Reading the interface of a minibinder against a SlyX homolog

The starting design is a 94-residue minibinder that lays its third and fourth helices along a helical stretch of its target, the protein SlyX homolog from unclassified Planctomycetaceae. Every structure and binding effect described here is a computed prediction, not a measurement.

Target sequence: MENERLVGLETKLAFQEQISDQLSDVLRDQQSQLDTLKQSLSRLTARLGQFEKTGASDPLPDEKPPHY

Starting binder: SLEGIEEALELIRRARAALDRGDIDEAISLVERASESAGLSQPLELAGTIRELYEREKKLGDPLLRREAADGLGQGIDIVESQAKTAEALERAN

The predicted pose of the binder on its target:
Amino acid sequence: MENERLVGLETKLAFQEQISDQLSDVLRDQQSQLDTLKQSLSRLTARLGQFEKTGASDPLPDEKPPHY
Amino acid sequence: SLEGIEEALELIRRARAALDRGDIDEAISLVERASESAGLSQPLELAGTIRELYEREKKLGDPLLRREAADGLGQGIDIVESQAKTAEALERAN
């Protein structure tokens, strides 16, 4: 009687520990995916900023003769 | 809530379909709505960043930059789906 009750509690505890471990792994993987995406977007932002800066620096056509 | 999580999963299915059609604007909007429905602050923030980048790239018309934005959006869809499914499983265990 008491042994069956103790085994039942131990089984429930083992199941809860398994779920906690699985959740920890999932959260770790999700954060890694977020960090990876964040790094990719940072690189894209830097590349886009360089392109916009270069395009914004184009000189206007010189309508009067410049002194060369 | 489970209702918000289930709505997010539906929105994510639509976001993936929109991305597969090349409708980047719709896909971004659906990811933002899914993130809001599921209460996911990091994916929502990242979706906003992707929107900003997409709008700037769209003015430039660079196909390579557009592809890179689409790739980032696909990764965002996967993350929202994963987090929403985790939240669903936790809610249903109650």

The target presents a stripe of leucines, L34, L37, L41, L44 and L48, met by binder residues including L46, I50, L53 and I79. Toward one end, binder Q42 hydrogen-bonds to target Q31, and binder S82 and T86 to target Q30. Toward the other, binder R56 and E68 form salt bridges with target E52 and R47, respectively. All mutations are in the binder, and each variant is built on and compared with the template, the best design so far.

L46H makes a far poorer predicted binder. The leucine on helix 3 rests against target L37 and K38, and with histidine there the complex has no reliable placement. A polar ring is probably a bad match for this largely aliphatic patch.

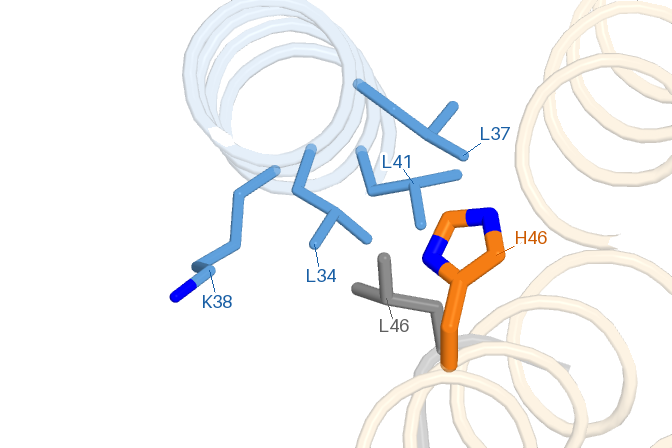
L46H laid onto the template's pose, with the old side chain gray, the new one orange and target L34, L37, K38 and L41 blue. Only one of the repeated predictions is pictured each time, with dashes for its possible hydrogen bonds; some don't hold up in repeat predictions, and the text doesn't count them.

With L90V, predicted affinity increases. The leucine near the end of helix 4 only grazes target L23, whereas valine settles against it, perhaps because the shorter side chain fits more easily. Far along the same helix, binder L65 gains contact with target F51. L90V goes into the template.

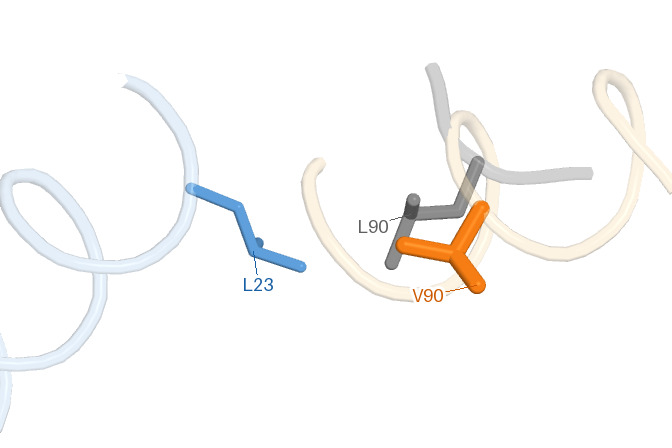
L90V beside target L23.

R56M is predicted to be strongly deleterious. The helix 3 arginine both lies against target L48 and pairs with target E52. Methionine can supply a hydrophobic stem but no charge, so losing the salt bridge may be why no convincing complex emerges.

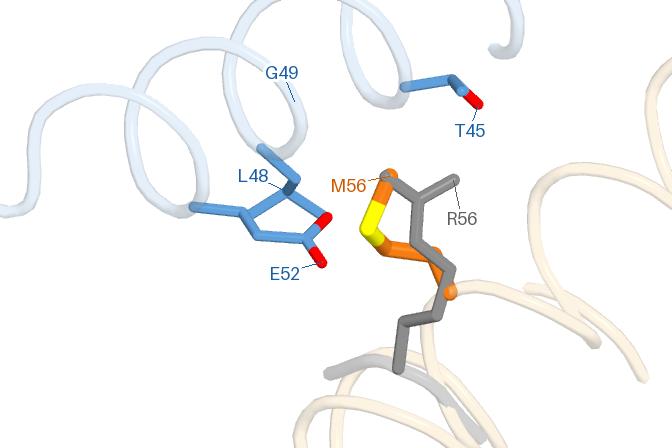
R56M with target T45, L48, G49 and E52.

Q42L/I50R comes out far behind in the prediction. On helix 3 of the template, Q42 hydrogen-bonds to target Q31 and K38 and touches target L34, while I50 covers target L41. The variant, whose placement is uncertain, removes a polar partner and puts a charge opposite a leucine. Either could hurt.

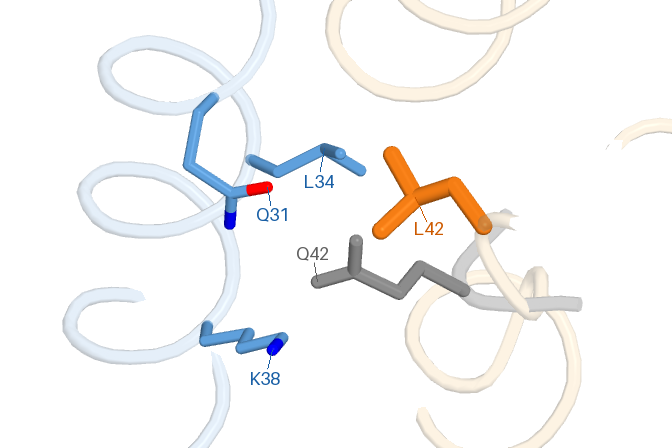
Q42L from the double mutant, laid onto the template's pose near target Q31, L34 and K38.

The modelled interface deteriorates sharply with Q75L/I79Q. Both original helix 4 residues contact target L37, and I79 also reaches target Q33 and L34. The variant cannot be placed with confidence. A polar amide in place of I79 is a plausible cause, but the mutations are not separated.

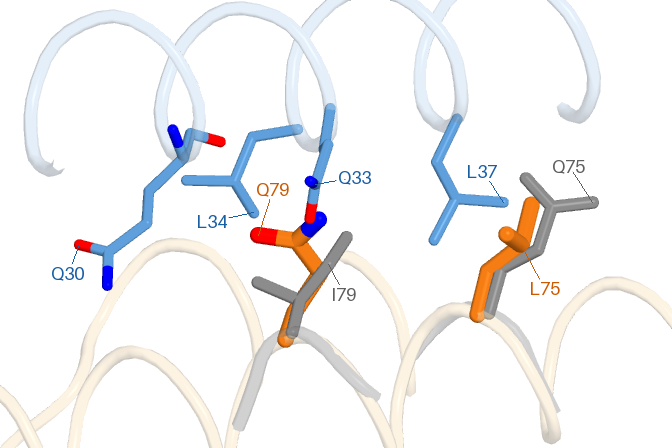
Q75L/I79Q overlaid on the template's pose, with target Q30, Q33, L34 and L37.

Q42L by itself is a much poorer predicted binder, with no dependable binding mode. This mutation therefore does severe damage without I50R, whose own effect stays unknown. Leucine could presumably still touch target L34, but it cannot replace glutamine's hydrogen bonds to target Q31 and K38.

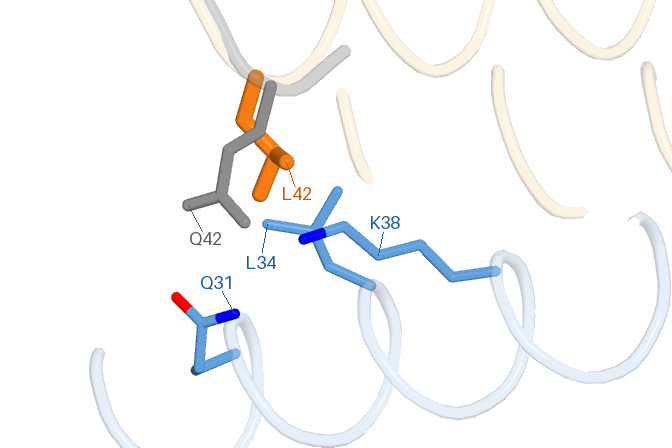
Q42L alone, laid onto the template's pose beside target Q31, L34 and K38.

For E68W, predicted affinity decreases steeply. The helix 4 glutamate lies against target L44, and in the starting model it also pairs with target R47. Tryptophan leaves the docking unresolved, possibly because of its bulk, the loss of negative charge near that arginine, or both.

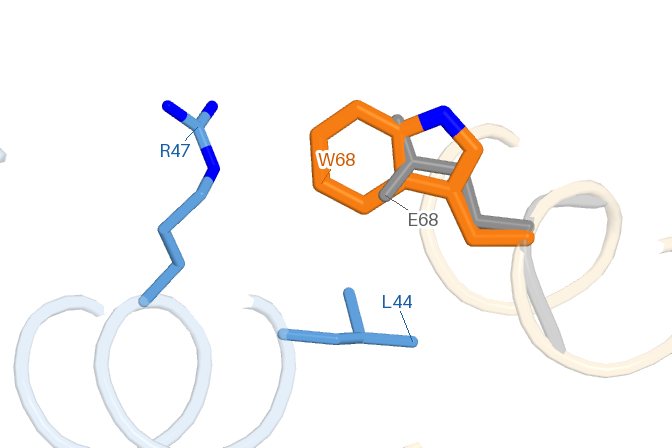
E68W overlaid on the template's pose near target L44 and R47.

L46D/Q75W is predicted to be highly deleterious. In the template, L46 nestles among target L37, K38 and L41, and Q75 meets target L37 from the other helix. The variant gives no trustworthy complex. Burying aspartate is expected to be costly, consistent with the histidine result, though the tryptophan may contribute.

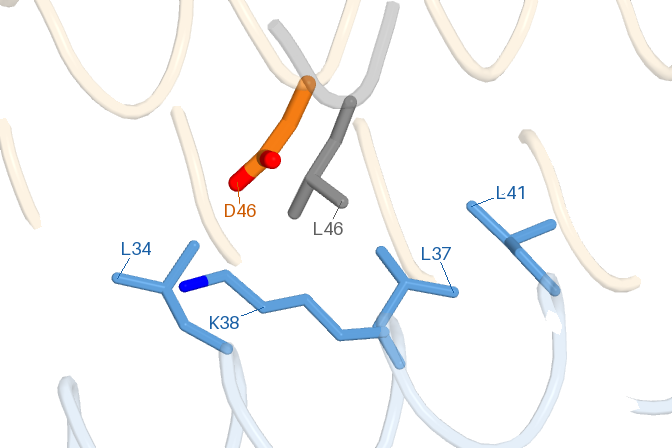
L46D laid onto the template's pose among target L34, L37, K38 and L41.

L46I/G72R comes out ahead in the prediction. Isoleucine keeps the leucine's contacts with target L37, K38 and L41. On helix 4, glycine hardly reaches target L37, while arginine stretches over target L37, S40 and L41 and hydrogen-bonds to the serine. Binder Q42 also gains packing against target K38, while binder L65 loses target F51. Filling the space over the glycine is an attractive explanation, but the mutations arrive together, and both are carried forward.

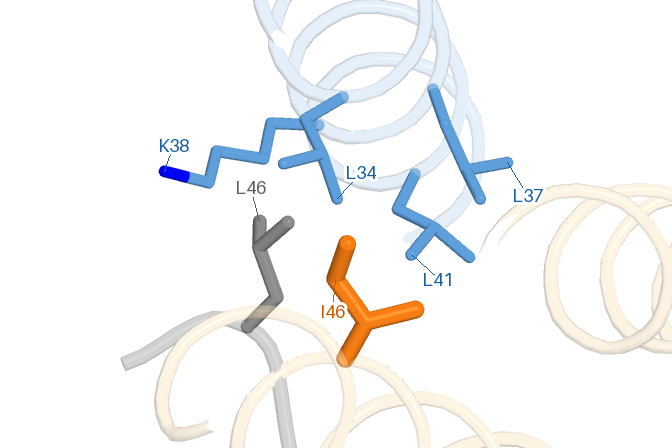
L46I among target L34, L37, K38 and L41.

I46H/L64V gives a far poorer predicted binder. Binder I46 sits against target L37, K38 and L41, whereas binder L64 only brushes target R47. As before, histidine at 46 comes with an ill-defined complex, making it the likelier culprit.

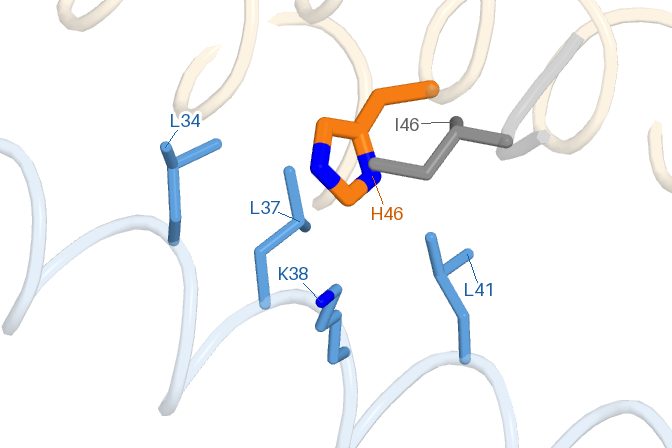
I46H with target L34, L37, K38 and L41.

With P43L, predicted affinity decreases greatly. Both proline and leucine touch target L34, so the contacts do not explain the result. Proline may help set the backbone geometry early in helix 3.

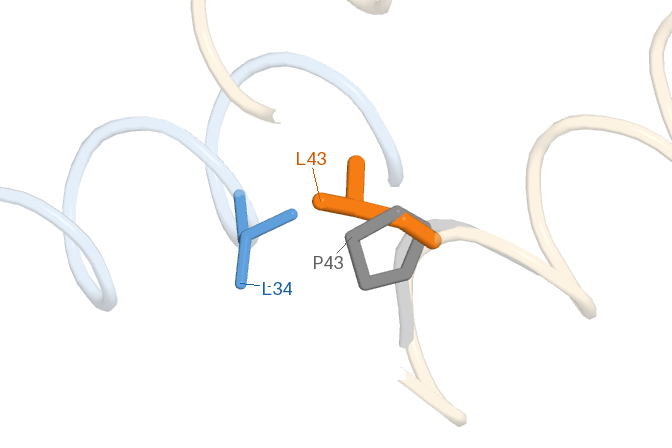
P43L beside target L34, with the template laid onto the variant's pose.

L53M/Q75M falls far behind in the prediction. Binder L53 fits against target L44, T45 and L48, binder Q75 borders target L37, and the variant finds no well-defined position. Flexible methionine may fill the leucine's site less well, although either mutation could be responsible.

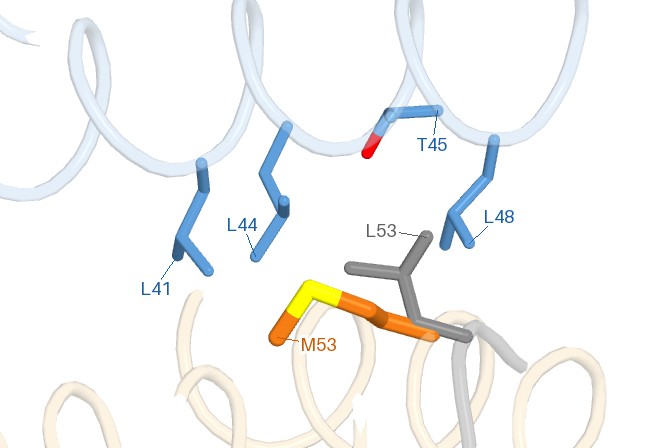
L53M with target L41, L44, T45 and L48.

Q75I/S82Y makes the modelled interface deteriorate badly. Binder S82, on helix 4, holds target Q30 through both a backbone and a side-chain hydrogen bond, an arrangement tyrosine is probably too large to keep. No credible complex is available to check this, and replacing Q75 beside target L37 may matter too.

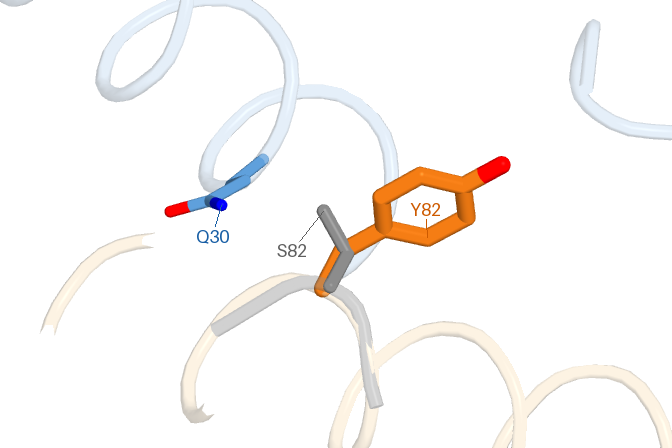
S82Y overlaid on the template's pose next to target Q30.

E57I/G76L is a better predicted binder. Both original residues make only glancing contact. Now I57 on helix 3 leans on target L48, and L76 on helix 4 on target L37. Binder L65 regains target F51, while binder I46 and T49 lose target L41 and binder Q42 loses its packing against target K38. The added hydrophobic cover seems to outweigh these losses, though neither mutation can be credited alone. Both join the template.

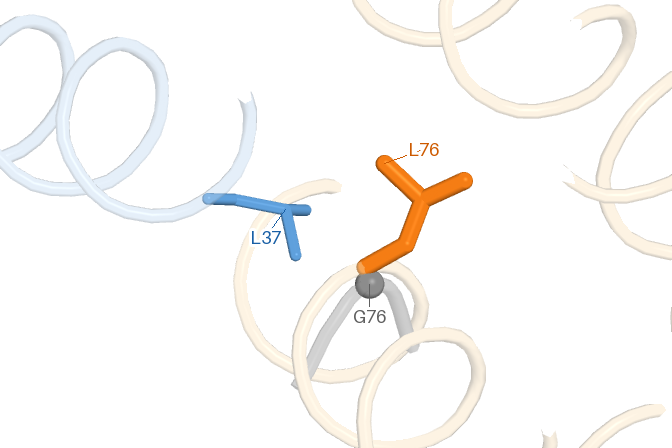
G76L beside target L37.

R72S is predicted to be neutral. Serine still touches target L41 but gives up target L37 and the hydrogen bond to target S40, while binder L53 picks up target L44. The arginine's extra contacts thus appear dispensable here, perhaps because binder L76 now covers target L37. The template keeps R72.

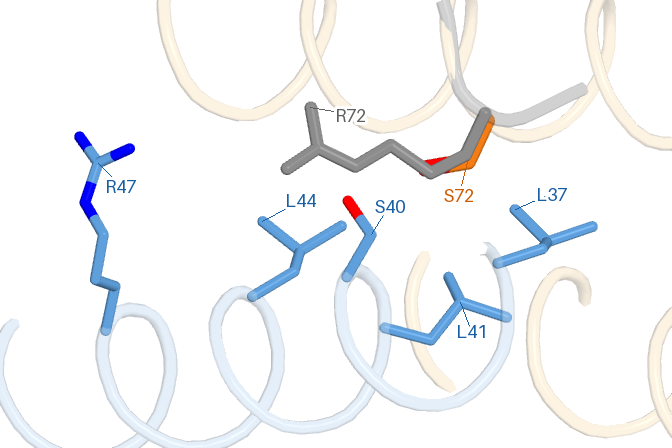
R72S with target L37, S40, L41, L44 and R47.

A69L/T86Y comes out behind in the prediction. Both helix 4 substitutions add hydrophobic contact, L69 with target L44 and Y86 with target L23 and V26. However, target Q30 loses its hydrogen bond from T86 and one from binder S82, and binder V90 parts from target L23. The new packing apparently does not repay what it displaces.

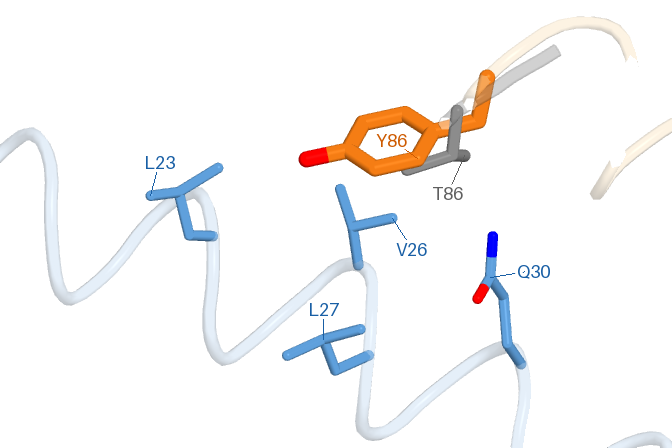
T86Y with target L23, V26, L27 and Q30.

Q83M leaves predicted affinity about the same. Methionine at this helix 4 position keeps the contact with target Q30 and adds target L34, so the amide seems unnecessary and the extra contact of little value. Q83 stays.

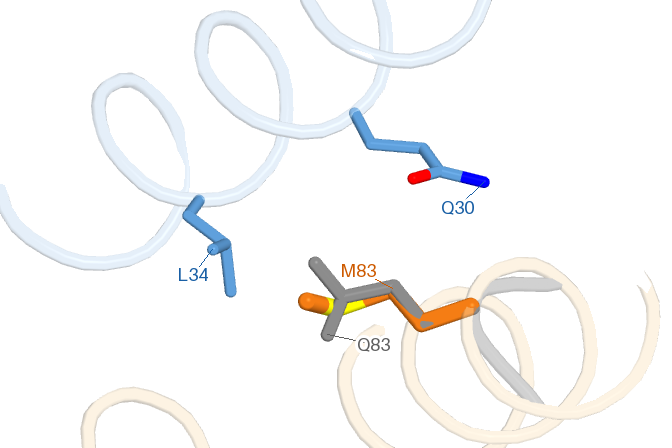
Q83M beside target Q30 and L34.

L65M/L76K is predicted to be severely deleterious. Methionine extends the reach of position 65 from target F51 to target L44, R47 and L48 as well, and lysine still touches target L37. Yet binder Q42 loses target L34 and its hydrogen bonds to target Q31 and K38. A charge against the leucine stripe may unsettle the fit, though the methionine could also shift it.

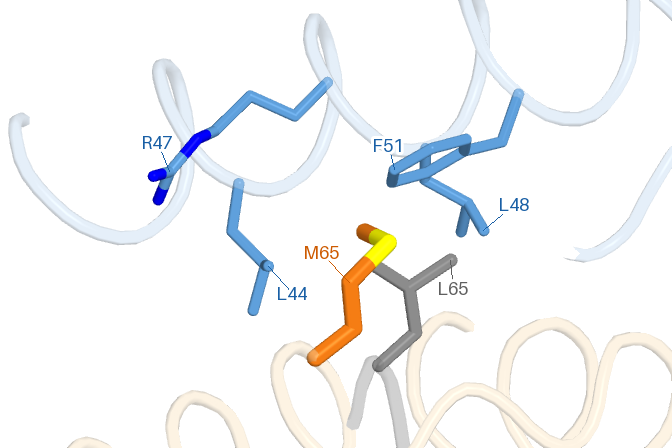
L65M with target L44, R47, L48 and F51.

The best design overall is the starting sequence with L46I/E57I/G72R/G76L/L90V. It is a far better predicted binder than the start, and its interface is modelled with confidence.

Final binder: SLEGIEEALELIRRARAALDRGDIDEAISLVERASESAGLSQPLEIAGTIRELYERIKKLGDPLLRREAADRLGQLIDIVESQAKTAEAVERAN

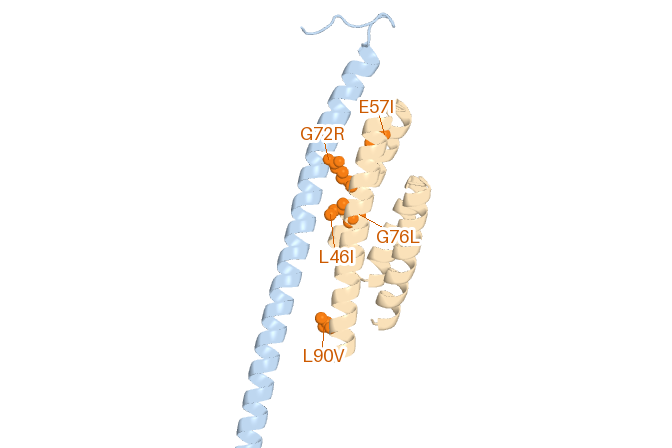
The final complex, with the target pale blue, the binder pale orange and side chains that differ from the start as orange spheres.

For this target, the predictions favor aliphatic side chains along the leucine stripe: leucine or isoleucine at binder position 46, with I50, L53 and I79 retained, I57 and L76 added as a pair opposite target L48 and L37, and a compact valine at 90 against target L23. Around that core they favor matched polar partners: binder Q42 for target Q31 and K38, binder S82 and T86 for target Q30, and binder R56 and E68 for target E52 and R47. Proline is preferred to leucine at 43, while 72 accepts arginine or serine and 83 glutamine or methionine.

They argue against polar or charged residues at 46, and against hydrophobic replacements at 42, 56 and 68. Evidence from double mutants alone also cautions against glutamine at 79, lysine at 76, tyrosine at 82 or 86, and replacing Q75. Extra contacts are not expected to help when they cost the hydrogen bonds around the core.